User: The target is the bacterial ribose import ATP-binding protein RbsA.

Target sequence: MPTPQSEMSGHNPGADSGARPPLIELRGITKKFGGYTALDGVDLKIGEAEAVGIIGDNGAGKSTLVKVLSGVHRPSSGTMLFRGQKLTLGSPLDARRNGVEMIYQDLALCEDLDVAQNIFLGRELKKNFGPFRVLDRQAMTEAAANDIADMGLDFDVEREVGQLSGGERQMVAVARALQFDPAALLMDEPTAALSAEKIRKLWEMIGRLKQRGVSILLVSHRFTDILNICDRIVVVRAGRIAGEMMPHELPPAQTMAMMTEMMTGDTVGNGAEA

Starting minibinder: MKKTLRDIIADLVEKYLGKDPDPKEQKEQFKKEFEKIKEKYFKTKKQKELLDRLYKKLLEYLEFEAEERKR

Reply: All the structures and binding outcomes here are computed rather than measured, so they may be mistaken.

User: The binder's A10, in helix 1, rests against target Q254. Its K57, in helix 3, touches target F223 and hydrogen-bonds to the H221 backbone. Do A10->V and K57->Q render the binder less effective?

Reply: No, it is predicted to be more effective, and this becomes the parent sequence. V10 adds target A253, while Q57 keeps lysine's contacts and also bonds to the F223 backbone. Binder D7 loses its bond to target Q254, and binder L54 leaves target T260. Fuller packing or the added bond could explain the gain; their shares are unknown.

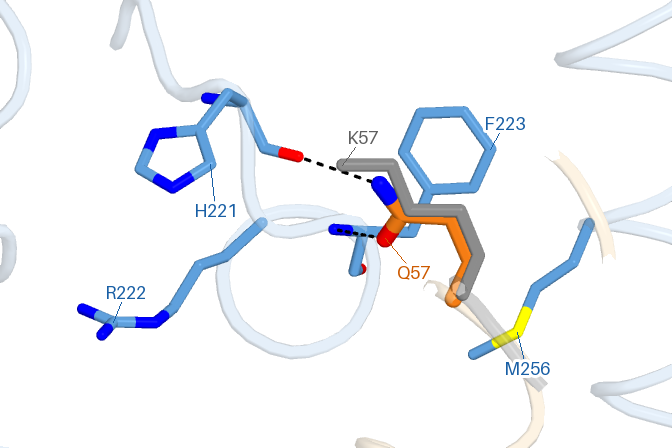
K57->Q beside target H221, R222, F223 and M256, with the old side chain gray, the new one orange and target residues blue. These views use one predicted model apiece and draw its polar contacts as dashes; the text counts only contacts that most of the models share.

User: The binder's loop residue T4 touches target G269, and its E60, in helix 3, forms a salt bridge with target R222. With T4->H and E60->W, should we expect improvement?

Reply: No, expect a steep decline. No reliable bound arrangement emerges, so the new contacts are unknown. Replacing the salt bridge with a bulky ring may contribute.

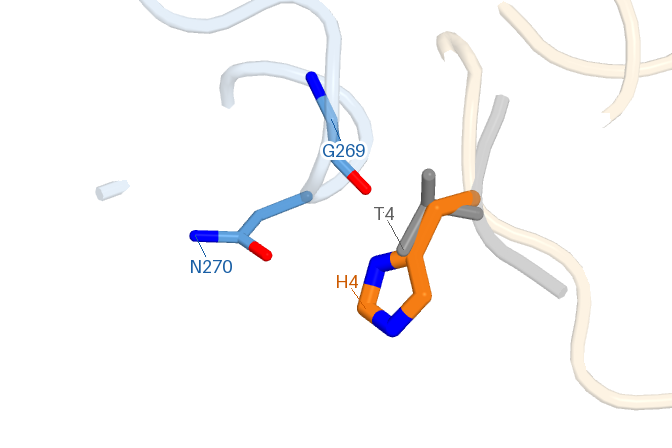
T4->H near target G269 and N270, with the variant overlaid on the parent's pose.

User: Binder Q47, in helix 3, only grazes target G271. So if I introduce Q47->N, does binding go down?

Reply: Yes, predicted binding drops sharply. The shorter amide finds no lasting partner, and binder L50 trades target D266 for T264. These small changes do not explain so large a loss.

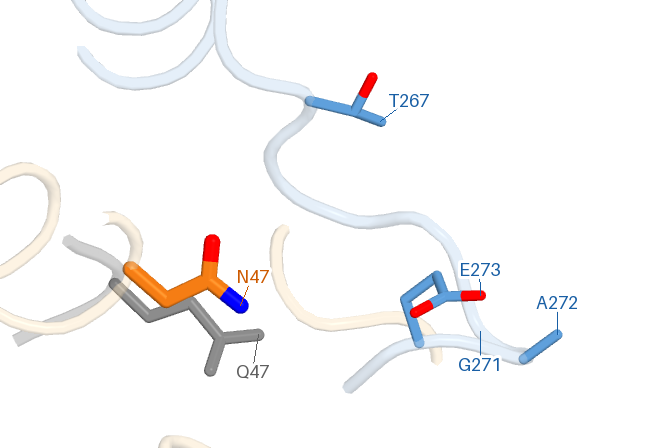
Q47->N near target T267, G271, A272 and E273.

User: Tell me whether E60->D, shortening the binder's acid that lies against and pairs with target R222, leaves binding better or worse.

Reply: Neither; predicted binding is about equal, so the parent sequence stays. D60 keeps the salt bridge and hydrogen-bonds to target T224, perhaps offsetting its lost packing against R222.

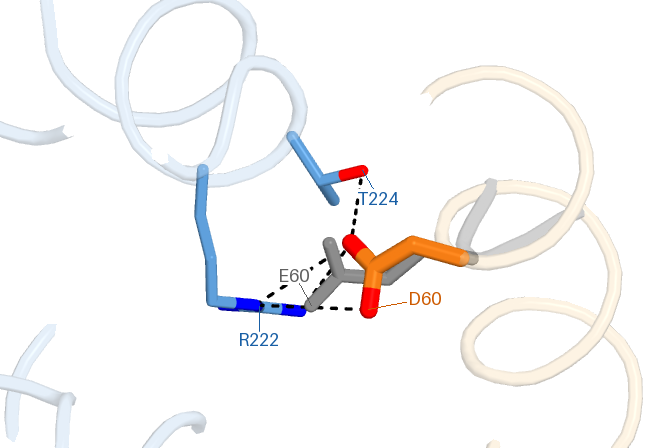
E60->D beside target R222 and T224.

User: Binder R6, in helix 1, lies along target Q254 and A257 and pairs with E261. Does R6->E make the binder less effective?

Reply: Yes, less effective in the prediction. E6 loses that packing and puts a negative charge near target E261, probably turning attraction into repulsion.

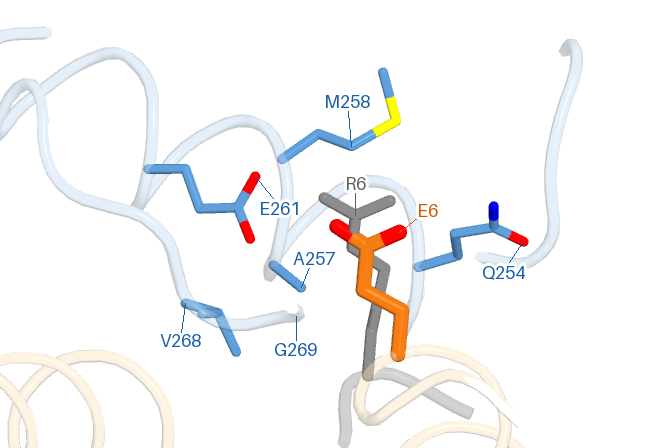
R6->E among target Q254, A257, M258, E261, V268 and G269.

User: Binder E67, late in helix 3, just brushes target R200. If we introduce E67->W, should the binder improve?

Reply: Yes, improvement is expected, and W67 joins the parent sequence. It lies across target A196, E197 and R200. The broad ring likely covers helix surface that glutamate left exposed.

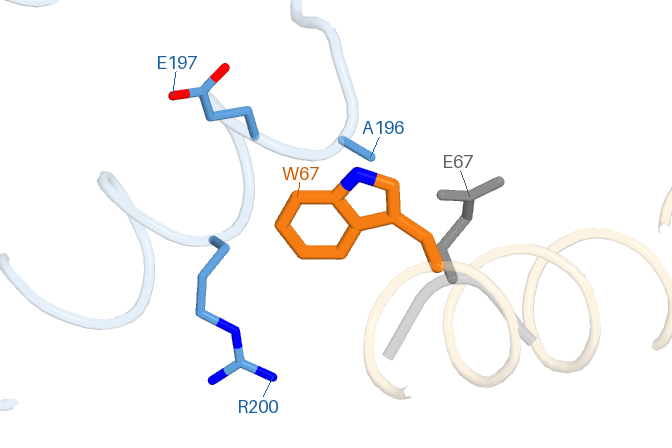
E67->W beside target A196, E197 and R200.

User: W67 covers that patch, and binder F64, a turn earlier, sits against target A196, R200 and W203. If I introduce F64->E and W67->K, does binding fall?

Reply: Yes, it is predicted to fall a long way. E64 forms a salt bridge with target R200, but K67 only skims A196 and R200, and binder K2 and Y61 lose contacts too. The new charge pair apparently cannot replace the aromatic packing.

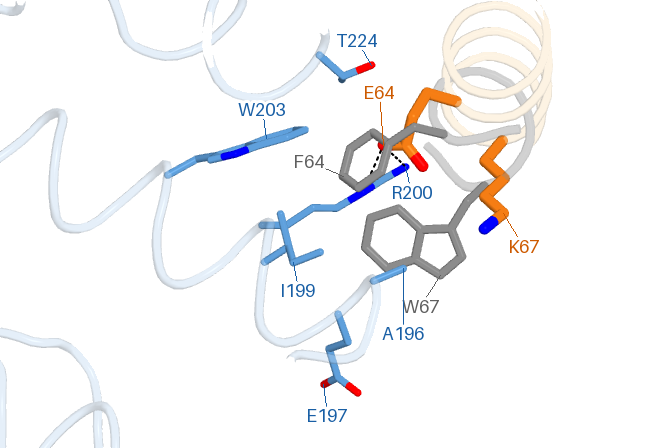
F64->E and W67->K among target A196, E197, I199, R200, W203 and T224.

User: In the binder's helix 3, Q47 now bonds to the target's V268 backbone, L58 touches target A253 and M256, and E60 pairs with target R222. Do Q47->N, L58->Y and E60->D leave binding better or worse?

Reply: Better, as modelled, and all three enter the parent sequence. Y58 nestles against target F223 and M256, hydrogen-bonding to T260 and the M256 backbone. N47 touches target T264 and bonds to its backbone, while D60 keeps R222 and adds T224. Binder L54 regains target T260. Since N47 alone hurt an earlier parent and D60 was neutral, tyrosine is a plausible contributor, and asparagine's effect may depend on its surroundings.

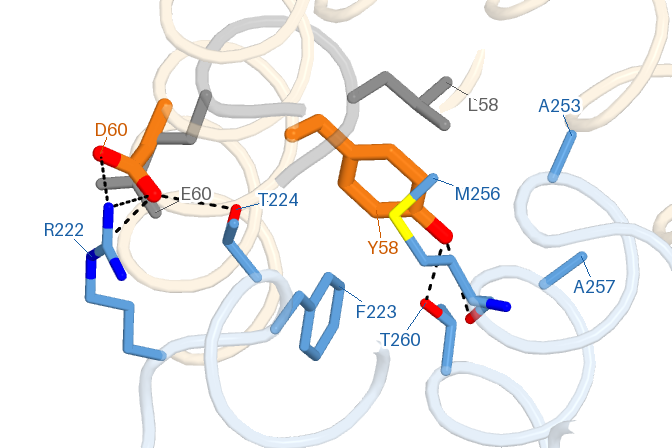
L58->Y and E60->D among target R222, F223, T224, A253, M256, A257 and T260.

User: The binder's loop residues K2 and F42 respectively pair with target E273 and touch T264. Its E68, in helix 3, pairs with target R200. Do K2->R, F42->Y and E68->Q make it less effective?

Reply: Yes, far less effective by prediction. R2 hardly reaches target A274, Y42 has no stable contact, and Q68 only grazes target R200. Lost salt bridges and lost packing could both matter, so no single substitution can be blamed.

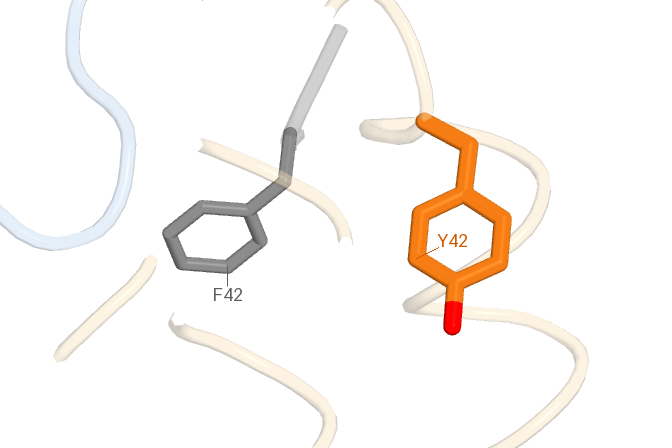
F42->Y, with the parent overlaid on the new pose and no target residue near enough to draw.

User: Binder Y58 contacts target F223, M256 and T260. With Y58->L alone, should we expect improvement?

Reply: No, expect a decline. Leucine touches target A253 and M256 but loses F223 and the hydrogen bonds, and binder L54 slips off target T260. This isolates tyrosine's benefit, which likely comes from a ring for packing combined with a hydroxyl for bonding.

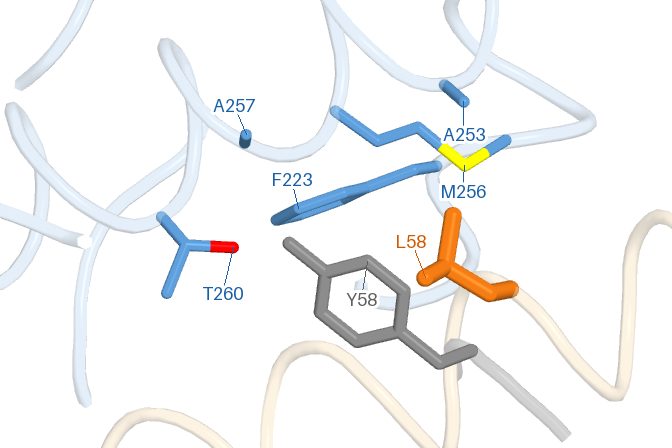
Y58->L among target F223, A253, M256, A257 and T260.

User: Binder N47 bonds to target T264, binder Q57 now rests on target H221 and F223, and binder D60 engages target R222 and T224. So if I restore the originals with N47->Q, Q57->K and D60->E, does binding go down?

Reply: Yes, the computed binding drops. Q47 only brushes target T267 and V268, K57 touches F223 and bonds to the H221 backbone, and E60 keeps R222 without T224. The shorter side chains seem to fit better as a set, possibly through their bonds to T264 and T224.

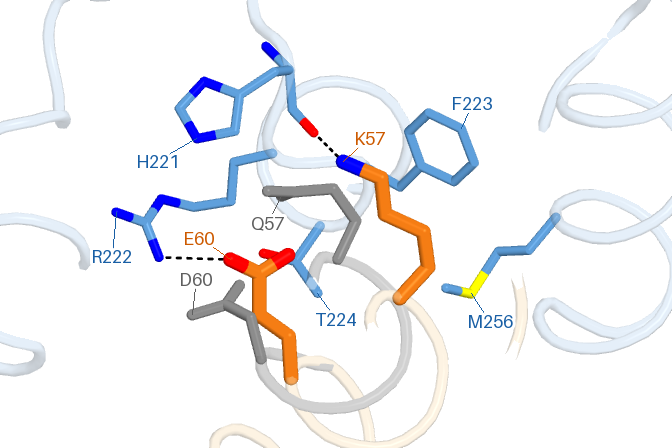
Q57->K and D60->E beside target H221, R222, F223, T224 and M256.

User: Binder V10 sits against target A253 and Q254. Is binding better or worse with V10->P?

Reply: Much worse, according to the prediction. P10 touches the same residues, so the contacts do not account for it. Proline lacks the backbone hydrogen that helical bonding needs and probably disturbs helix 1.

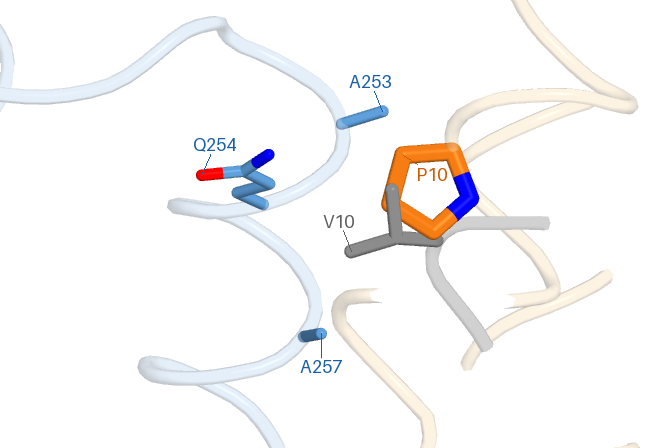
V10->P beside target A253, Q254 and A257.

User: Binder R6 lies on target A257 and M258 and pairs with E261, while binder F42 touches target T264. Do R6->K and F42->Y render the binder less effective?

Reply: Yes, it is modelled as less effective. K6 keeps the salt bridge and A257 but trades M258 for packing on target E261 and V268. Y42 again loses T264. That recurring loss casts suspicion on tyrosine, though lysine may share the cost.

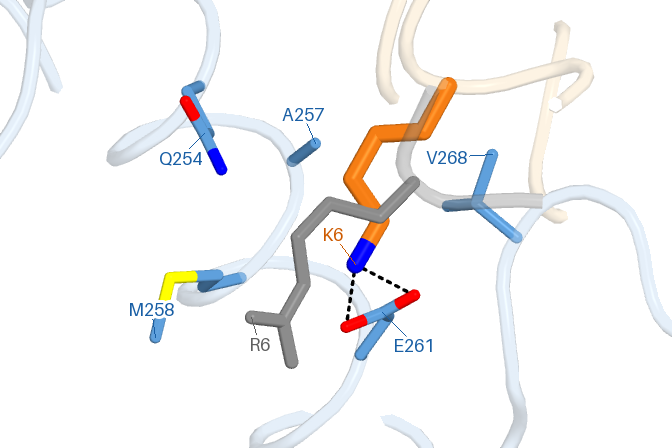
R6->K among target Q254, A257, M258, E261 and V268.

User: Binder F42 touches target T264, binder F64 now fits among target A196, I199, W203 and T224, and binder E68 pairs with target R200. Should F42->A, F64->Y and E68->G improve things?

Reply: No, expect a large decline. The binder adopts a different pose, with Y64 on target Y104 and A108, G68 faintly touching target V72 and P92, and A42 without a steady partner. A hydroxyl in a largely nonpolar pocket, a smaller loop residue and a helix-loosening glycine could each undermine the original placement.

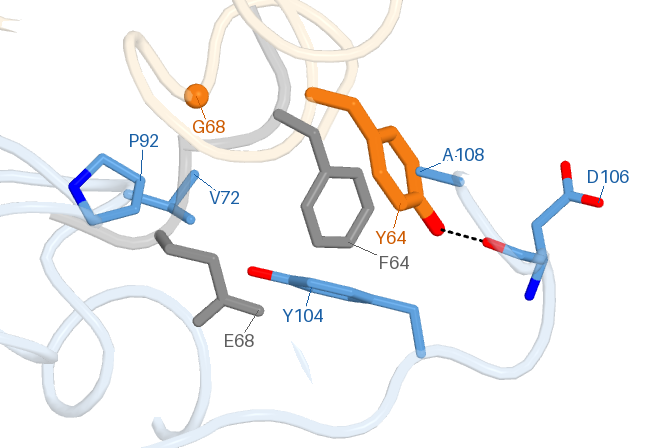
F64->Y and E68->G near target V72, P92, Y104, D106 and A108, with the parent overlaid on the new pose.

User: Binder E14, in helix 1, scarcely meets target A253, and binder Y41, in helix 2, has no regular target contact. If I introduce E14->W and Y41->R, does binding go down?

Reply: Yes, it drops steeply in the prediction, with no dependable pose. The old contacts offer little explanation; these residues may support the binder's own fold.

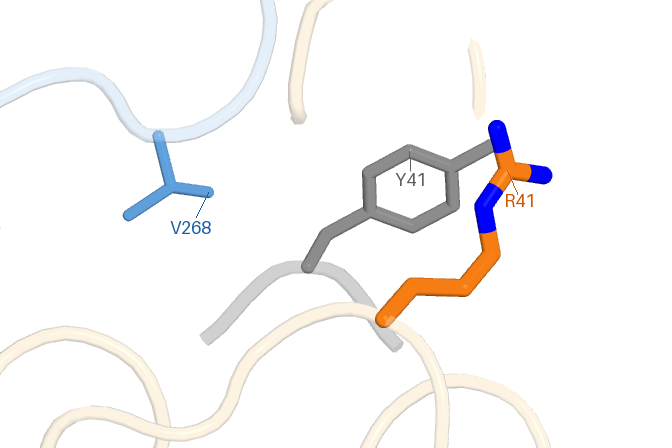
Y41->R near target V268, with the variant overlaid on the parent's pose.

User: In the binder's helix 3, R53 pairs with target D57, L54 lies against target F223, T260 and M263, and E68 pairs with target R200. Tell me whether R53->Q, L54->E and E68->D leave binding better or worse.

Reply: Far worse, as computed, and the pose shifts. Q53 loses its partner. E54 keeps target F223 and hydrogen-bonds to T260 but leaves M263, while D68 still pairs with R200. Placing an acid on a greasy patch and losing the D57 salt bridge are the likeliest costs.

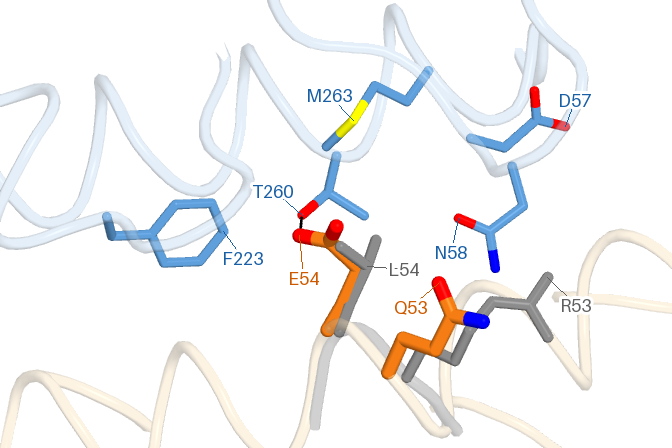
L54->E and R53->Q among target D57, N58, F223, T260 and M263.

User: Binder L50, also in helix 3, rests on target D57, M263 and T264. Does L50->N make the binder less effective?

Reply: Yes, it is predicted to be much less effective. N50 touches and hydrogen-bonds to target D57 but abandons M263 and T264. That bond seems a poor exchange for leucine's nonpolar packing.

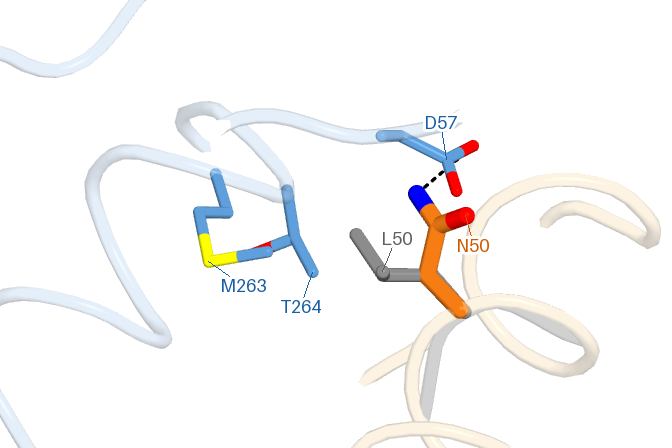
L50->N beside target D57, M263 and T264.

User: Which design is best overall, and what does this target want?

Reply: The parent sequence from round eight, carrying A10->V, Q47->N, K57->Q, L58->Y, E60->D and E67->W. It is predicted to bind far better than the start, with a confidently modelled interface.

Its sequence is: MKKTLRDIIVDLVEKYLGKDPDPKEQKEQFKKEFEKIKEKYFKTKKNKELLDRLYKQYLDYLEFEAWERKR

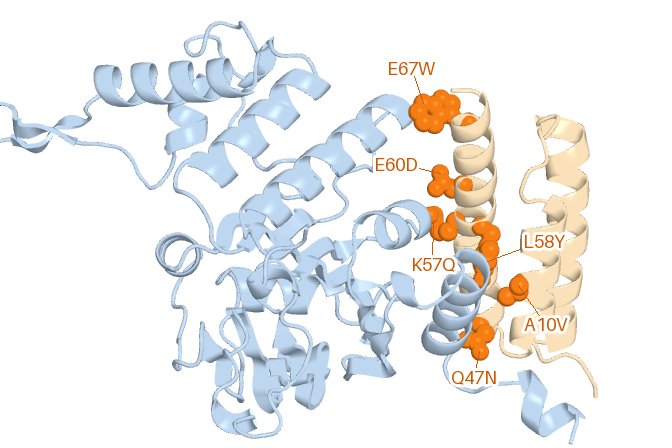
The whole final complex, with the target pale blue, the binder pale orange and side chains that differ from the start as orange spheres.

The predictions favor a largely nonpolar face on the binder's helix 3. L50 and L54 cover target M263 and its neighbors, Y58 combines packing on target F223 and M256 with hydrogen bonds, and Y61 meets target L227, P252 and M256. Aromatic F64 and W67 cover the target helix spanning A196 to W203. Single substitutions support L50, Y58 and W67 most directly.

Around this face, the predictions favor complementary charges: binder R6 opposite target E261 and, less certainly, binder K2 opposite target E273, R53 opposite D57, E68 opposite R200, and either acid at 60 opposite R222. Binder V10, F42, N47 and Q57 complete the fit, although their support comes from combined substitutions, and N47 alone was unfavorable in an earlier parent.

They disfavor an acid at binder position 6, proline at 10, and trading the nonpolar side chains at 50, 54, 64 or 67 for charged or small polar ones, even when a new hydrogen bond or salt bridge appears.